# An antibody Fv against ribosomal protein S9

Let's begin with an aspartate. It sits in a loop of our target, ribosomal protein S9 from Ochrophyta, putting a negative charge just beyond a pair of helical leucines. We will follow an antibody Fv that is modelled against this surface.

Here is the target, possibly one domain of the full protein: MIENNINLFTGIGKRKTSVAKVFLKEGSGILTVNNKSFDDFFSGIKEEQEFIKSPFLLVDLSNQYNIDIKVKGGGISSQLDAIRLAIAKAVCMINSNYRQILNQKLMLRRDSRIKERRKYGLKKARKASQYSKR

Here is the starting Fv: VH: EVQLQQSGAELVRPGALVKLSCKASGFSVRRHKIHWVKQRPEQGLEWIGWILRFVDDTIYDPRFRGKASITADTSSNTAYLQLSSLTSEDAAVYYCATVSPGVRGSIAYWGQGTTLTVSA VL: DIQMTQSPSSLFASLGGKVTITCKASQDIEKFLAWFQHKPGKGPRLLIHYASRLAPGIPSRFSGSGSGRDYSFSISNLEPEDIATYYCLQTSGDPTFGGGTKLEIK

Backbone model:
């Protein structure tokens, strides 16, 4: 008889003051946040459950792991970002080759300012001329 | 029931452009990868790339960059493979394929294939 | 990208017999390897996923094993319907197929 084949994959994600730790175990896709369902913890934003699970979509592992999330600090938006980052890191433990694609899709970035600078595309003209002369 | 229905056989001239379709039923192309695979009789199976509309992204094997373009239309639940600058080496059967919830990290469902013939 | 070397390229076997096909990856693919059956005029059929798990509806005379870079696929109690070409596919990175194995049965 094969004893347990339990692989527990973990990841930690941080966003502003939010910190999330995630535990993945093979299962049916049951998701809990601080011992509550997603809807109980994040009332009124059910659609955001797909957002935090997007790393699984990228690697074809949807609904194959139960997801236990411990999150603290920050607001709802930063908590969701921290959770997705934690999930992405935990998915990399399942298969280290997933790191390449998750990194290419910015799923492993901690610093959202890089993302916002790319979004705007241009330097602020007023800052460039002020600094270099002193 | 998951099904992938591909467009019919195509006969095209060298240098032309063709767009093959893959209509999904039983699932949403927005939330599942759609893969494209090329099969020549003596060359085996070659993965071309995939699209995932949920993150608005595509990935291609380097051998198909500049040759293939994969798109999907969520309103018609249809994925497309466009091939440009056709040569005799593009003559093949092309498959679309997707994953399955009961399968860990692999392609599971395949379309019936579309035969592409390239002739002068 | 991850290269897959599949052996042998062709096989002859007898009905009721057993065959084994191998795939070797250029790097560790962590069991993200599948085996497909392909017959002319049809799309491929998934037999084995995650190195050793039977796909739904696939009889247990099909089996797979392996880890790391080295993977094996076997068919026991060969039947006439097993005449086909067989492929491995890794999905640990960007998907790549093995070169295929053509099985003929006397």
């Amino acid at each position: 008889m094969i004893e347990n084949n339990i692989n527990l994959f973990t990841g930690i994600g941080k966003r502003k003051t939010s910190v999330a730790k995630v535990f993945l175990k093979e299962g049916s896709g049951i998701l809990t946040v601080n011992n509550k369902s997603f809807d109980d913890f994040f009332s009124g934003i059910k659609e955001e459950q797909e957002f935090i699970k997007s790393p699984f979509l990228l690697v074809d592992l949807s609904n194959q792991y139960n997801i236990d999330i411990k999150v603290k600090g920050g607001g709802i938006s930063s908590q969701l970002d921290a959770i997705r980052l934690a999930i992405a890191k935990a998915v990399c433990m399942i298969n280290s080759n997933y790191r390449q694609i998750l990194n290419q899709k910015l799923m492993l970035r901690r610093d959202s300012r890089i993302k916002e600078r790319r979004k705007y595309g241009l330097k602020k003209a007023r800052k460039a001329s002020q600094y270099s002369k002193r | 029931e998951v099904q992938l229905q591909q467009s019919g056989a195509e006969l095209v001239r060298p240098g032309a452009l063709v767009k093959l379709s893959c209509k999904a039923s039983g699932f949403s192309v927005r939330r599942h990868k759609i893969h494209w695979v090329k099969q020549r009789p003596e060359q085996g199976l070659e993965w071309i790339g995939w699209i995932l509309r949920f993150v608005d992204d595509t990935i291609y094997d380097p051998r198909f960059r500049g040759k293939a373009s994969i798109t999907a239309d969520t309103s018609s639940n249809t994925a497309y493979l466009q091939l440009s600058s056709l040569t005799s080496e593009d003559a093949a059967v092309y498959y679309c394929a997707t994953v399955s919830p009961g399968v860990r990290g692999s392609i599971a469902y395949w379309g019936q294939g579309t035969t592409l013939t390239v002739s002068a | 990208d991850i290269q897959m070397t599949q052996s042998p390229s062709s096989l002859f076997a007898s009905l009721g017999g057993k065959v084994t096909i191998t795939c070797k990856a250029s790097q560790d693919i962590e069991k993200f390897l599948a085996w497909f059956q392909h017959k002319p005029g049809k799309g491929p059929r998934l037999l084995i996923h995650y190195a050793s798990r039977l796909a739904p509806g696939i009889p247990s005379r099909f089996s797979g094993s392996g880890s790391g870079r080295d993977y094996s696929f076997s068919i026991s109690n060969l039947e006439p319907e097993d005449i086909a070409t067989y492929y491995c596919l890794q999905t640990s990175g960007d998907p790549t197929f093995g070169g295929g194995t053509k099985l003929e049965i006397k």

Every structure and outcome here is a computed prediction, plausible but untested by experiment. Antibody residues carry H: or L: for the heavy or light chain, and are numbered sequentially along each chain. Residues without a prefix, like our aspartate, Asp60, belong to the target. Each mutant is built on, and compared with, the current lead, which at first is the starting Fv.

## 1. L:Glu30Lys

The predicted verdict on L:Glu30Lys, in CDR-L1, is improved binding. The glutamate lies against Asn95 and hydrogen-bonds to Ser96; the lysine keeps only the Asn95 contact. Elsewhere, L:Phe32 reaches Leu61, and a backbone hydrogen bond to Gln64 passes from H:Val103 to H:Pro101. Those adjustments may outweigh the lost bonds, though the contacts give no clear explanation. This mutant becomes the current lead.

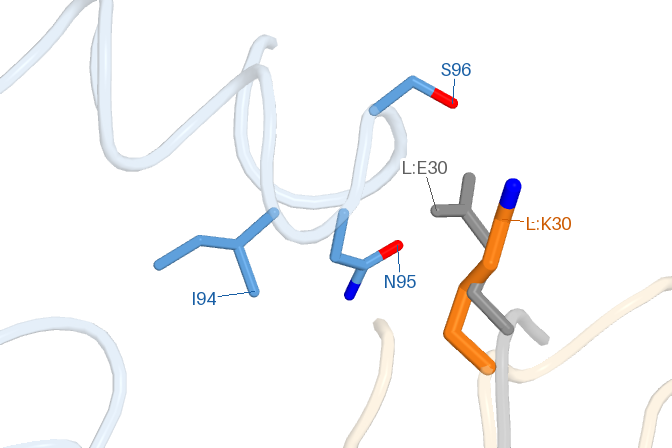
L:Glu30Lys beside Ile94, Asn95 and Ser96, with the old side chain gray, the new one orange and target residues blue. Only one of the repeated predictions is pictured each time, with dashes for its possible hydrogen bonds; only those that persist from model to model count as bonds in the text.

## 2. H:Leu52Ser and H:Arg104Leu

Once H:Leu52Ser and H:Arg104Leu are in the sequence, affinity is predicted to be much lower. In CDR-H2, the leucine nestles against Leu57 and Leu58, whereas the small, polar serine only grazes Leu57. In CDR-H3, replacing the arginine removes a salt bridge to Glu26, leaving a leucine against Gln64 and Tyr65. The pose moves, and H:Gly105 loses its backbone bond to Asp60. Either mutation could be costly, and this pair cannot tell us their shares.

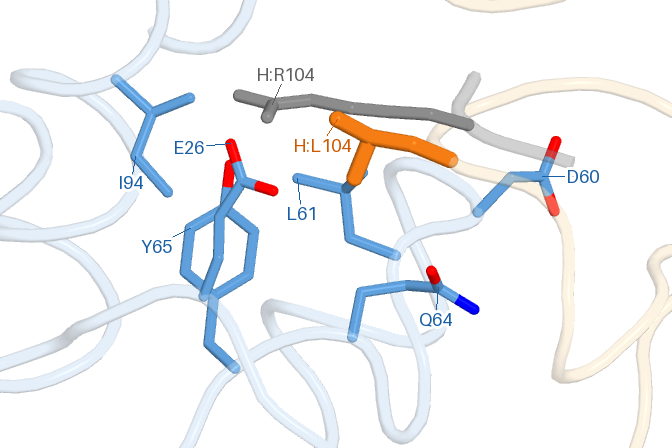
H:Arg104Leu with Glu26, Asp60, Leu61, Gln64, Tyr65 and Ile94.

## 3. H:Gly102Pro

For H:Gly102Pro, in CDR-H3, no effect on affinity is expected. The glycine hardly meets Gln64. The proline makes a backbone hydrogen bond to it, but H:Pro101 loses its own, so the bond seems simply to move along the loop. We keep the current lead.

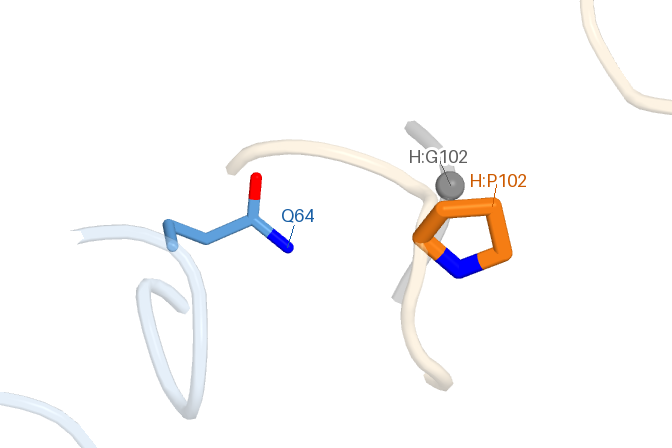
H:Gly102Pro next to Gln64.

## 4. H:Pro101Ala

Next door, H:Pro101Ala: the computed call is no real difference. Alanine makes the same backbone hydrogen bond to Gln64 as proline, which suggests that the ring contributes little. The proline stays.

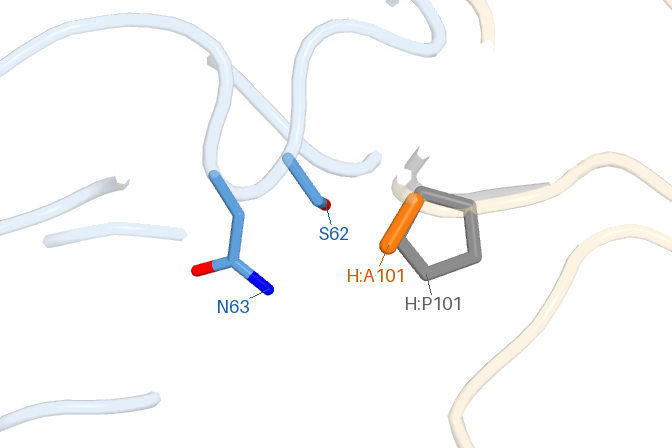
H:Pro101Ala near Ser62 and Asn63.

## 5. H:Lys33Leu

The predicted verdict on H:Lys33Leu, in CDR-H1, is greatly reduced binding. The lysine touches Leu58, hydrogen-bonds to its backbone and forms a salt bridge with Asp60. A leucine side chain can make neither polar interaction, which is probably the trouble. But this mutant yields no reliable pose, so we cannot say where the leucine goes.

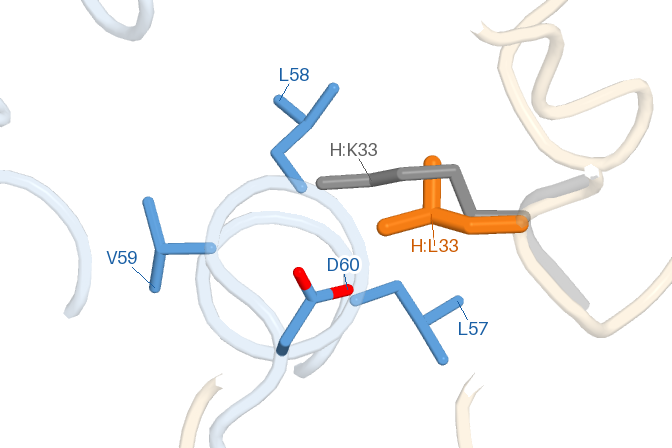
H:Lys33Leu, laid onto the earlier design's pose, with Leu57, Leu58, Val59 and Asp60.

## 6. H:Arg104Ile

With H:Arg104Ile in CDR-H3, affinity is expected to be much lower. The arginine lies along Leu61 and Gln64 and pairs with Glu26; the shorter, uncharged isoleucine only brushes them. Here the position changes alone, so we can infer that the arginine's reach and charge matter, consistent with mutant 2.

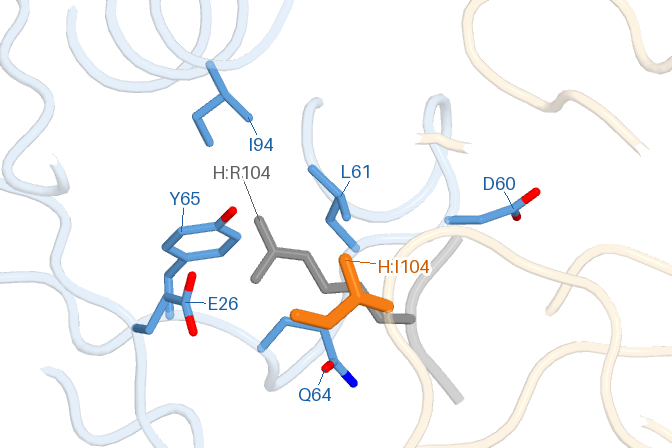
H:Arg104Ile with Glu26, Asp60, Leu61, Gln64, Tyr65 and Ile94.

## 7. H:Asp57Ala

The modelled effect of H:Asp57Ala, in CDR-H2, is beneficial to affinity. Alanine gives up a salt bridge with Lys105 but still rests against that lysine, and H:Val55 now meets Leu58. Charged groups pay a price for shedding water, so perhaps the bridge is worth less than the added hydrophobic contact. This is now the current lead.

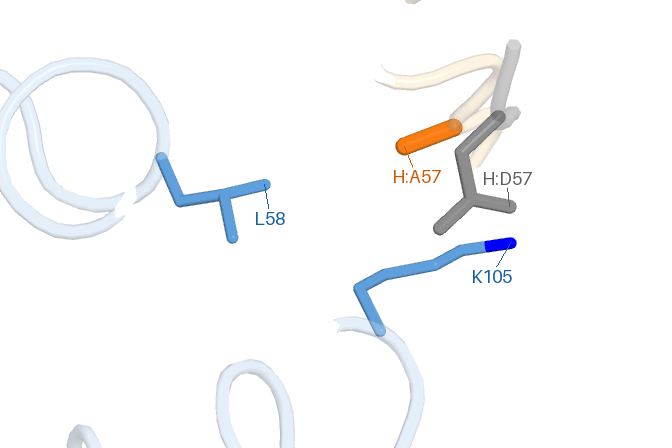
H:Asp57Ala with Leu58 and Lys105.

## 8. H:Asp56Pro and H:Gly105Leu

Take H:Asp56Pro and H:Gly105Leu together, and the prediction is weaker binding. Neither residue at H:56, in CDR-H2, has a lasting contact with the target. In CDR-H3, the glycine's backbone bonds to the backbone of Asp60; the leucine instead presses against Asp60 and Leu61. H:Pro101 and H:Arg104 lose contacts with Gln64, and L:Phe32 loses Leu61. Crowding is a reasonable guess, but the proline could also contribute.

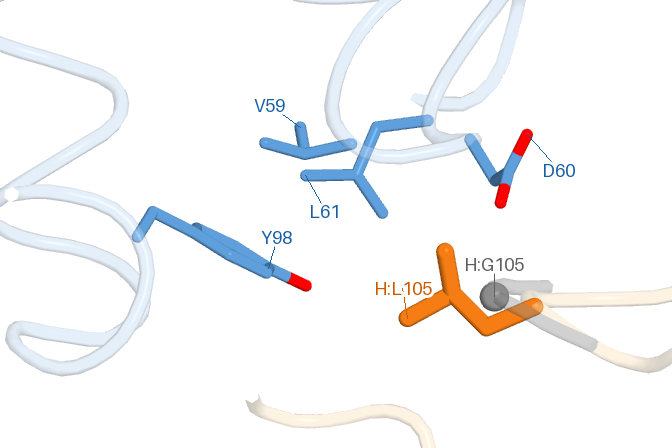
H:Gly105Leu among Val59, Asp60, Leu61 and Tyr98.

## 9. L:Arg53Ser

The computed verdict on L:Arg53Ser, in CDR-L2, is essentially unchanged binding. The salt bridge to Glu26 disappears, the serine finds no steady partner, and the pose moves. This arginine appears dispensable, perhaps because H:Arg104 also pairs with Glu26. The current lead stands.

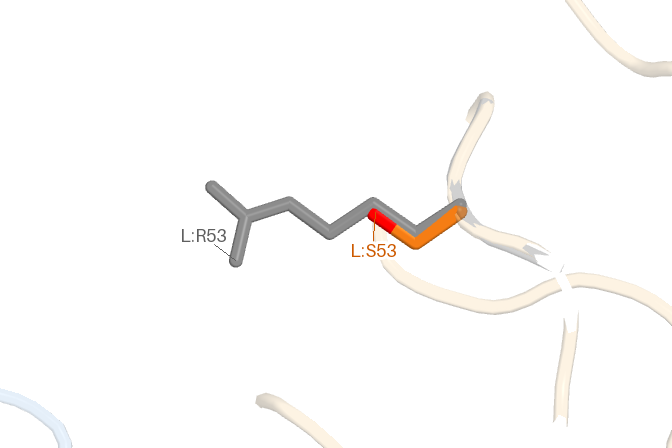
L:Arg53Ser, with the old binder laid onto the new pose and no target residue close enough to draw.

## 10. L:Ser92Asn

Once L:Ser92Asn is in CDR-L3, predicted affinity is lower. The serine hydrogen-bonds to Asn95 and Asn97, and its backbone also holds Asn95. The asparagine bonds only to Asn95. Meanwhile L:Gln27 and L:Asp28 let go of Asn97, and L:Phe32 leaves Asn95. The larger side chain seems to unsettle a closely fitted network.

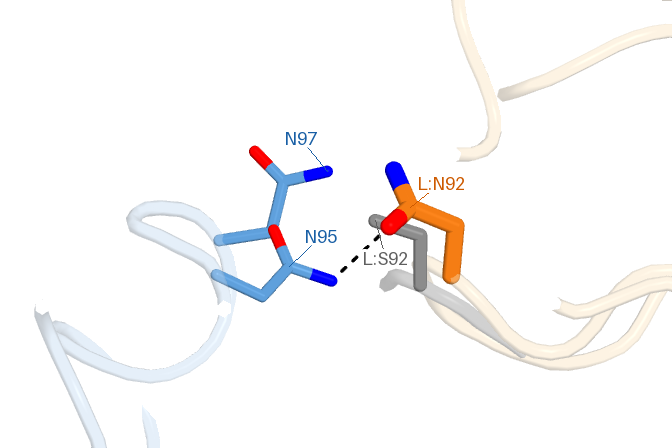
L:Ser92Asn with Asn95 and Asn97.

## 11. L:Asp28Leu

From L:Asp28Leu, in CDR-L1, we expect no appreciable effect on affinity. The backbone hydrogen bond to Asn97 fades to a glancing contact, while H:Arg30 gains a salt bridge with Glu47 elsewhere. The two may offset each other, or both may be minor. We keep the aspartate.

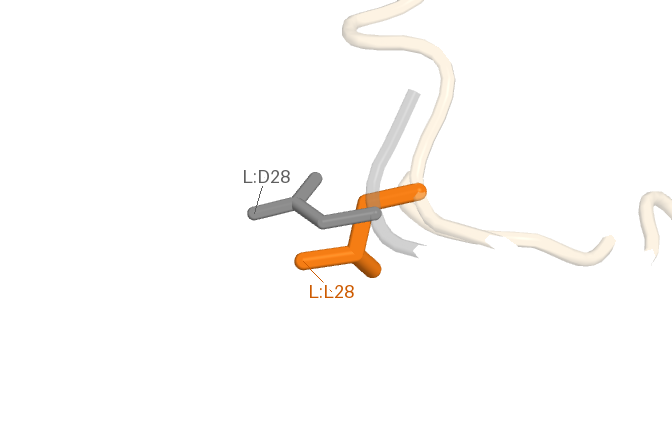
L:Asp28Leu, with no target residue near enough to be shown.

## 12. H:Gly105Arg

Back in CDR-H3, H:Gly105Arg: the computed call is far worse. The arginine touches Val59, Asp60 and Tyr98 and hydrogen-bonds to the Val59 backbone. Yet the backbone bond to Asp60 is gone, as is the bond from H:Pro101 to Gln64. Leucine here came with the same losses, so glycine probably allows a close approach that bulky side chains prevent.

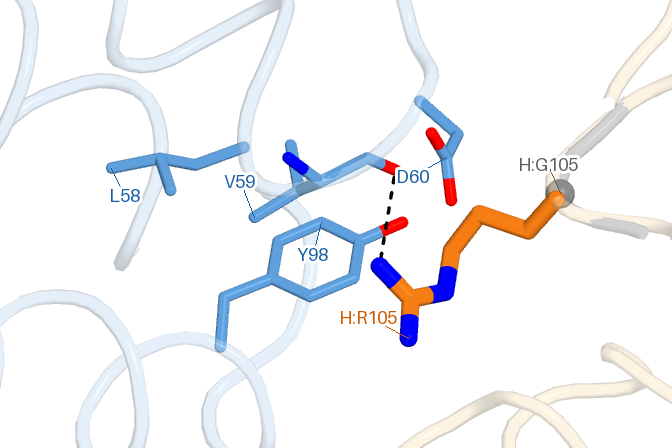
H:Gly105Arg, with the old binder laid onto the new pose, beside Leu58, Val59, Asp60 and Tyr98.

## 13. L:Thr91Arg

The predicted verdict on L:Thr91Arg, in CDR-L3, is reduced binding. The threonine only skims Tyr98, while the arginine forms a salt bridge with Asp60. However, H:Arg104 loses its contact with Gln64 and its hydrogen bond to Tyr65. Asp60 already has H:Lys33 as a partner, so another cation may add too little to repay that disturbance.

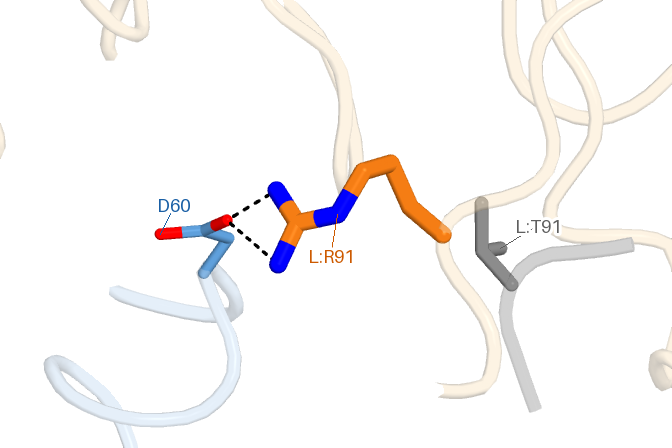
L:Thr91Arg with Asp60.

## 14. H:Ile59Gln and L:Arg53Trp

With H:Ile59Gln and L:Arg53Trp in place, affinity is predicted to be higher. In CDR-H2, glutamine keeps the isoleucine's contact with Ile101, and its amide adds hydrogen bonds to Gln104 and Lys105. In CDR-L2, tryptophan gives up the Glu26 salt bridge and scarcely reaches Gln64. H:Arg31 also loses Glu50, and H:Arg104 its bond to Tyr65. The glutamine's new bonds are an appealing explanation, but neither mutation is tested alone. Both pass into the current lead.

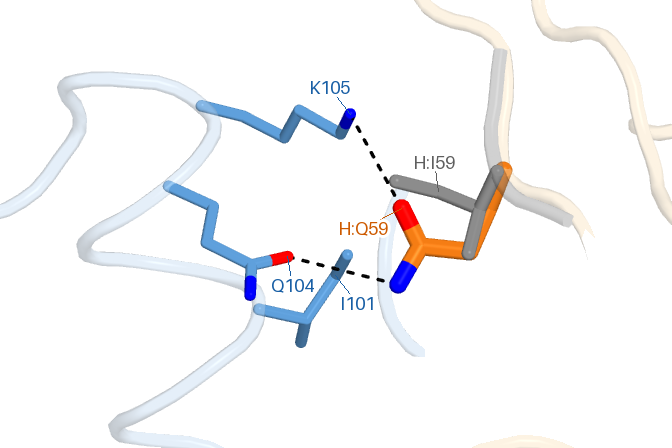
H:Ile59Gln with Ile101, Gln104 and Lys105.

## 15. H:Phe54Leu and L:Lys30Glu

Combining H:Phe54Leu and L:Lys30Glu has no notable effect on predicted affinity. In CDR-H2, leucine retains the phenylalanine's contacts with Glu50 and Phe51 but misses Ser54 and Leu57. The restored glutamate bonds to Ser96 again, and H:Arg31 regains Glu50. Gains and losses may balance, though we cannot separate them. Neither mutation is kept.

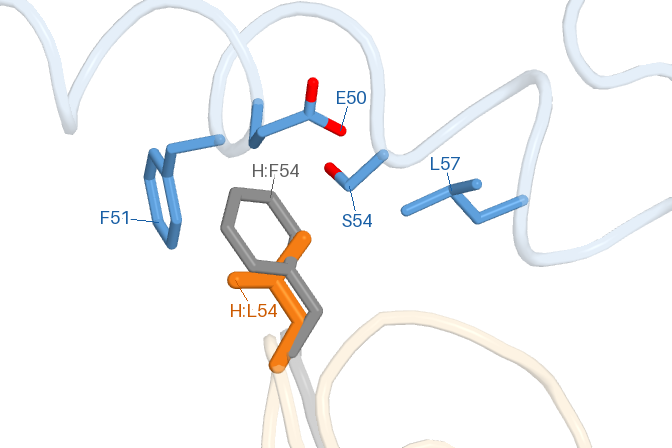
H:Phe54Leu, with the old binder laid onto the new pose, beside Glu50, Phe51, Ser54 and Leu57.

## 16. H:Lys33Arg and L:Lys30Glu

For H:Lys33Arg with L:Lys30Glu, the computed call is about the same. Arginine preserves the lysine's salt bridge with Asp60 and hydrogen bond to the Leu58 backbone, and also touches Val59. The glutamate again bonds to Ser96. Elsewhere, H:His35 gains a bond to Asp60, H:Val103 takes over the Gln64 bond, and L:Phe32 loses Leu61. Set beside mutant 5, this suggests that H:33 needs a long cation, although the second mutation clouds the comparison. The current lead stays.

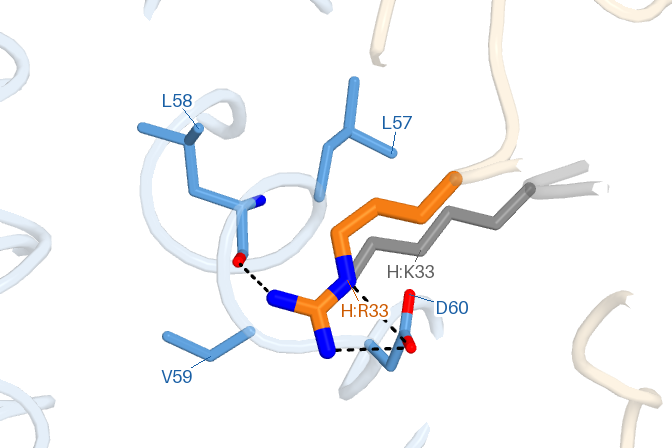
H:Lys33Arg with Leu57, Leu58, Val59 and Asp60.

## What this target wants

The best design is mutant 14, carrying L:Glu30Lys, H:Asp57Ala, H:Ile59Gln and L:Arg53Trp. Its interface is modelled with confidence, and it is predicted to bind far better than the starting Fv.

Here is its sequence: VH: EVQLQQSGAELVRPGALVKLSCKASGFSVRRHKIHWVKQRPEQGLEWIGWILRFVDATQYDPRFRGKASITADTSSNTAYLQLSSLTSEDAAVYYCATVSPGVRGSIAYWGQGTTLTVSA VL: DIQMTQSPSSLFASLGGKVTITCKASQDIKKFLAWFQHKPGKGPRLLIHYASWLAPGIPSRFSGSGSGRDYSFSISNLEPEDIATYYCLQTSGDPTFGGGTKLEIK

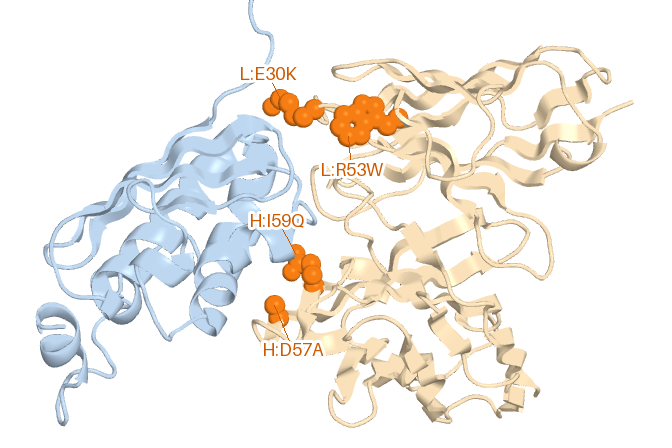
The final complex, with the target pale blue, the binder pale orange and the side chains that differ from the start as orange spheres.

So, back to our aspartate. The predictions favor meeting Asp60 with a long cation at H:33 and a glycine at H:105, whose backbone can come close. They favor arginine at H:104 for Glu26, and a small serine at L:92 for Asn95 and Asn97.

Around these, the model places hydrophobic side chains: H:Trp50, H:Leu52, H:Phe54 and H:Val55 over the patch around Leu57 and Leu58, and L:Phe32 against Leu61, Ile94 and Tyr98. Their individual worth is untested. Near Lys105, alanine is preferred to aspartate at H:57, and glutamine at H:59 looks promising. Lysine at L:30 helps on its own, though its advantage is unclear in later combinations. H:101, H:102, L:28 and L:53 appear tolerant of the changes tried.

The predictions argue against hydrophobic replacements at H:33 or H:104, bulk at H:105, a larger residue at L:92, and arginine at L:91. On this surface, they favor a new contact only when it leaves the key existing ones in place.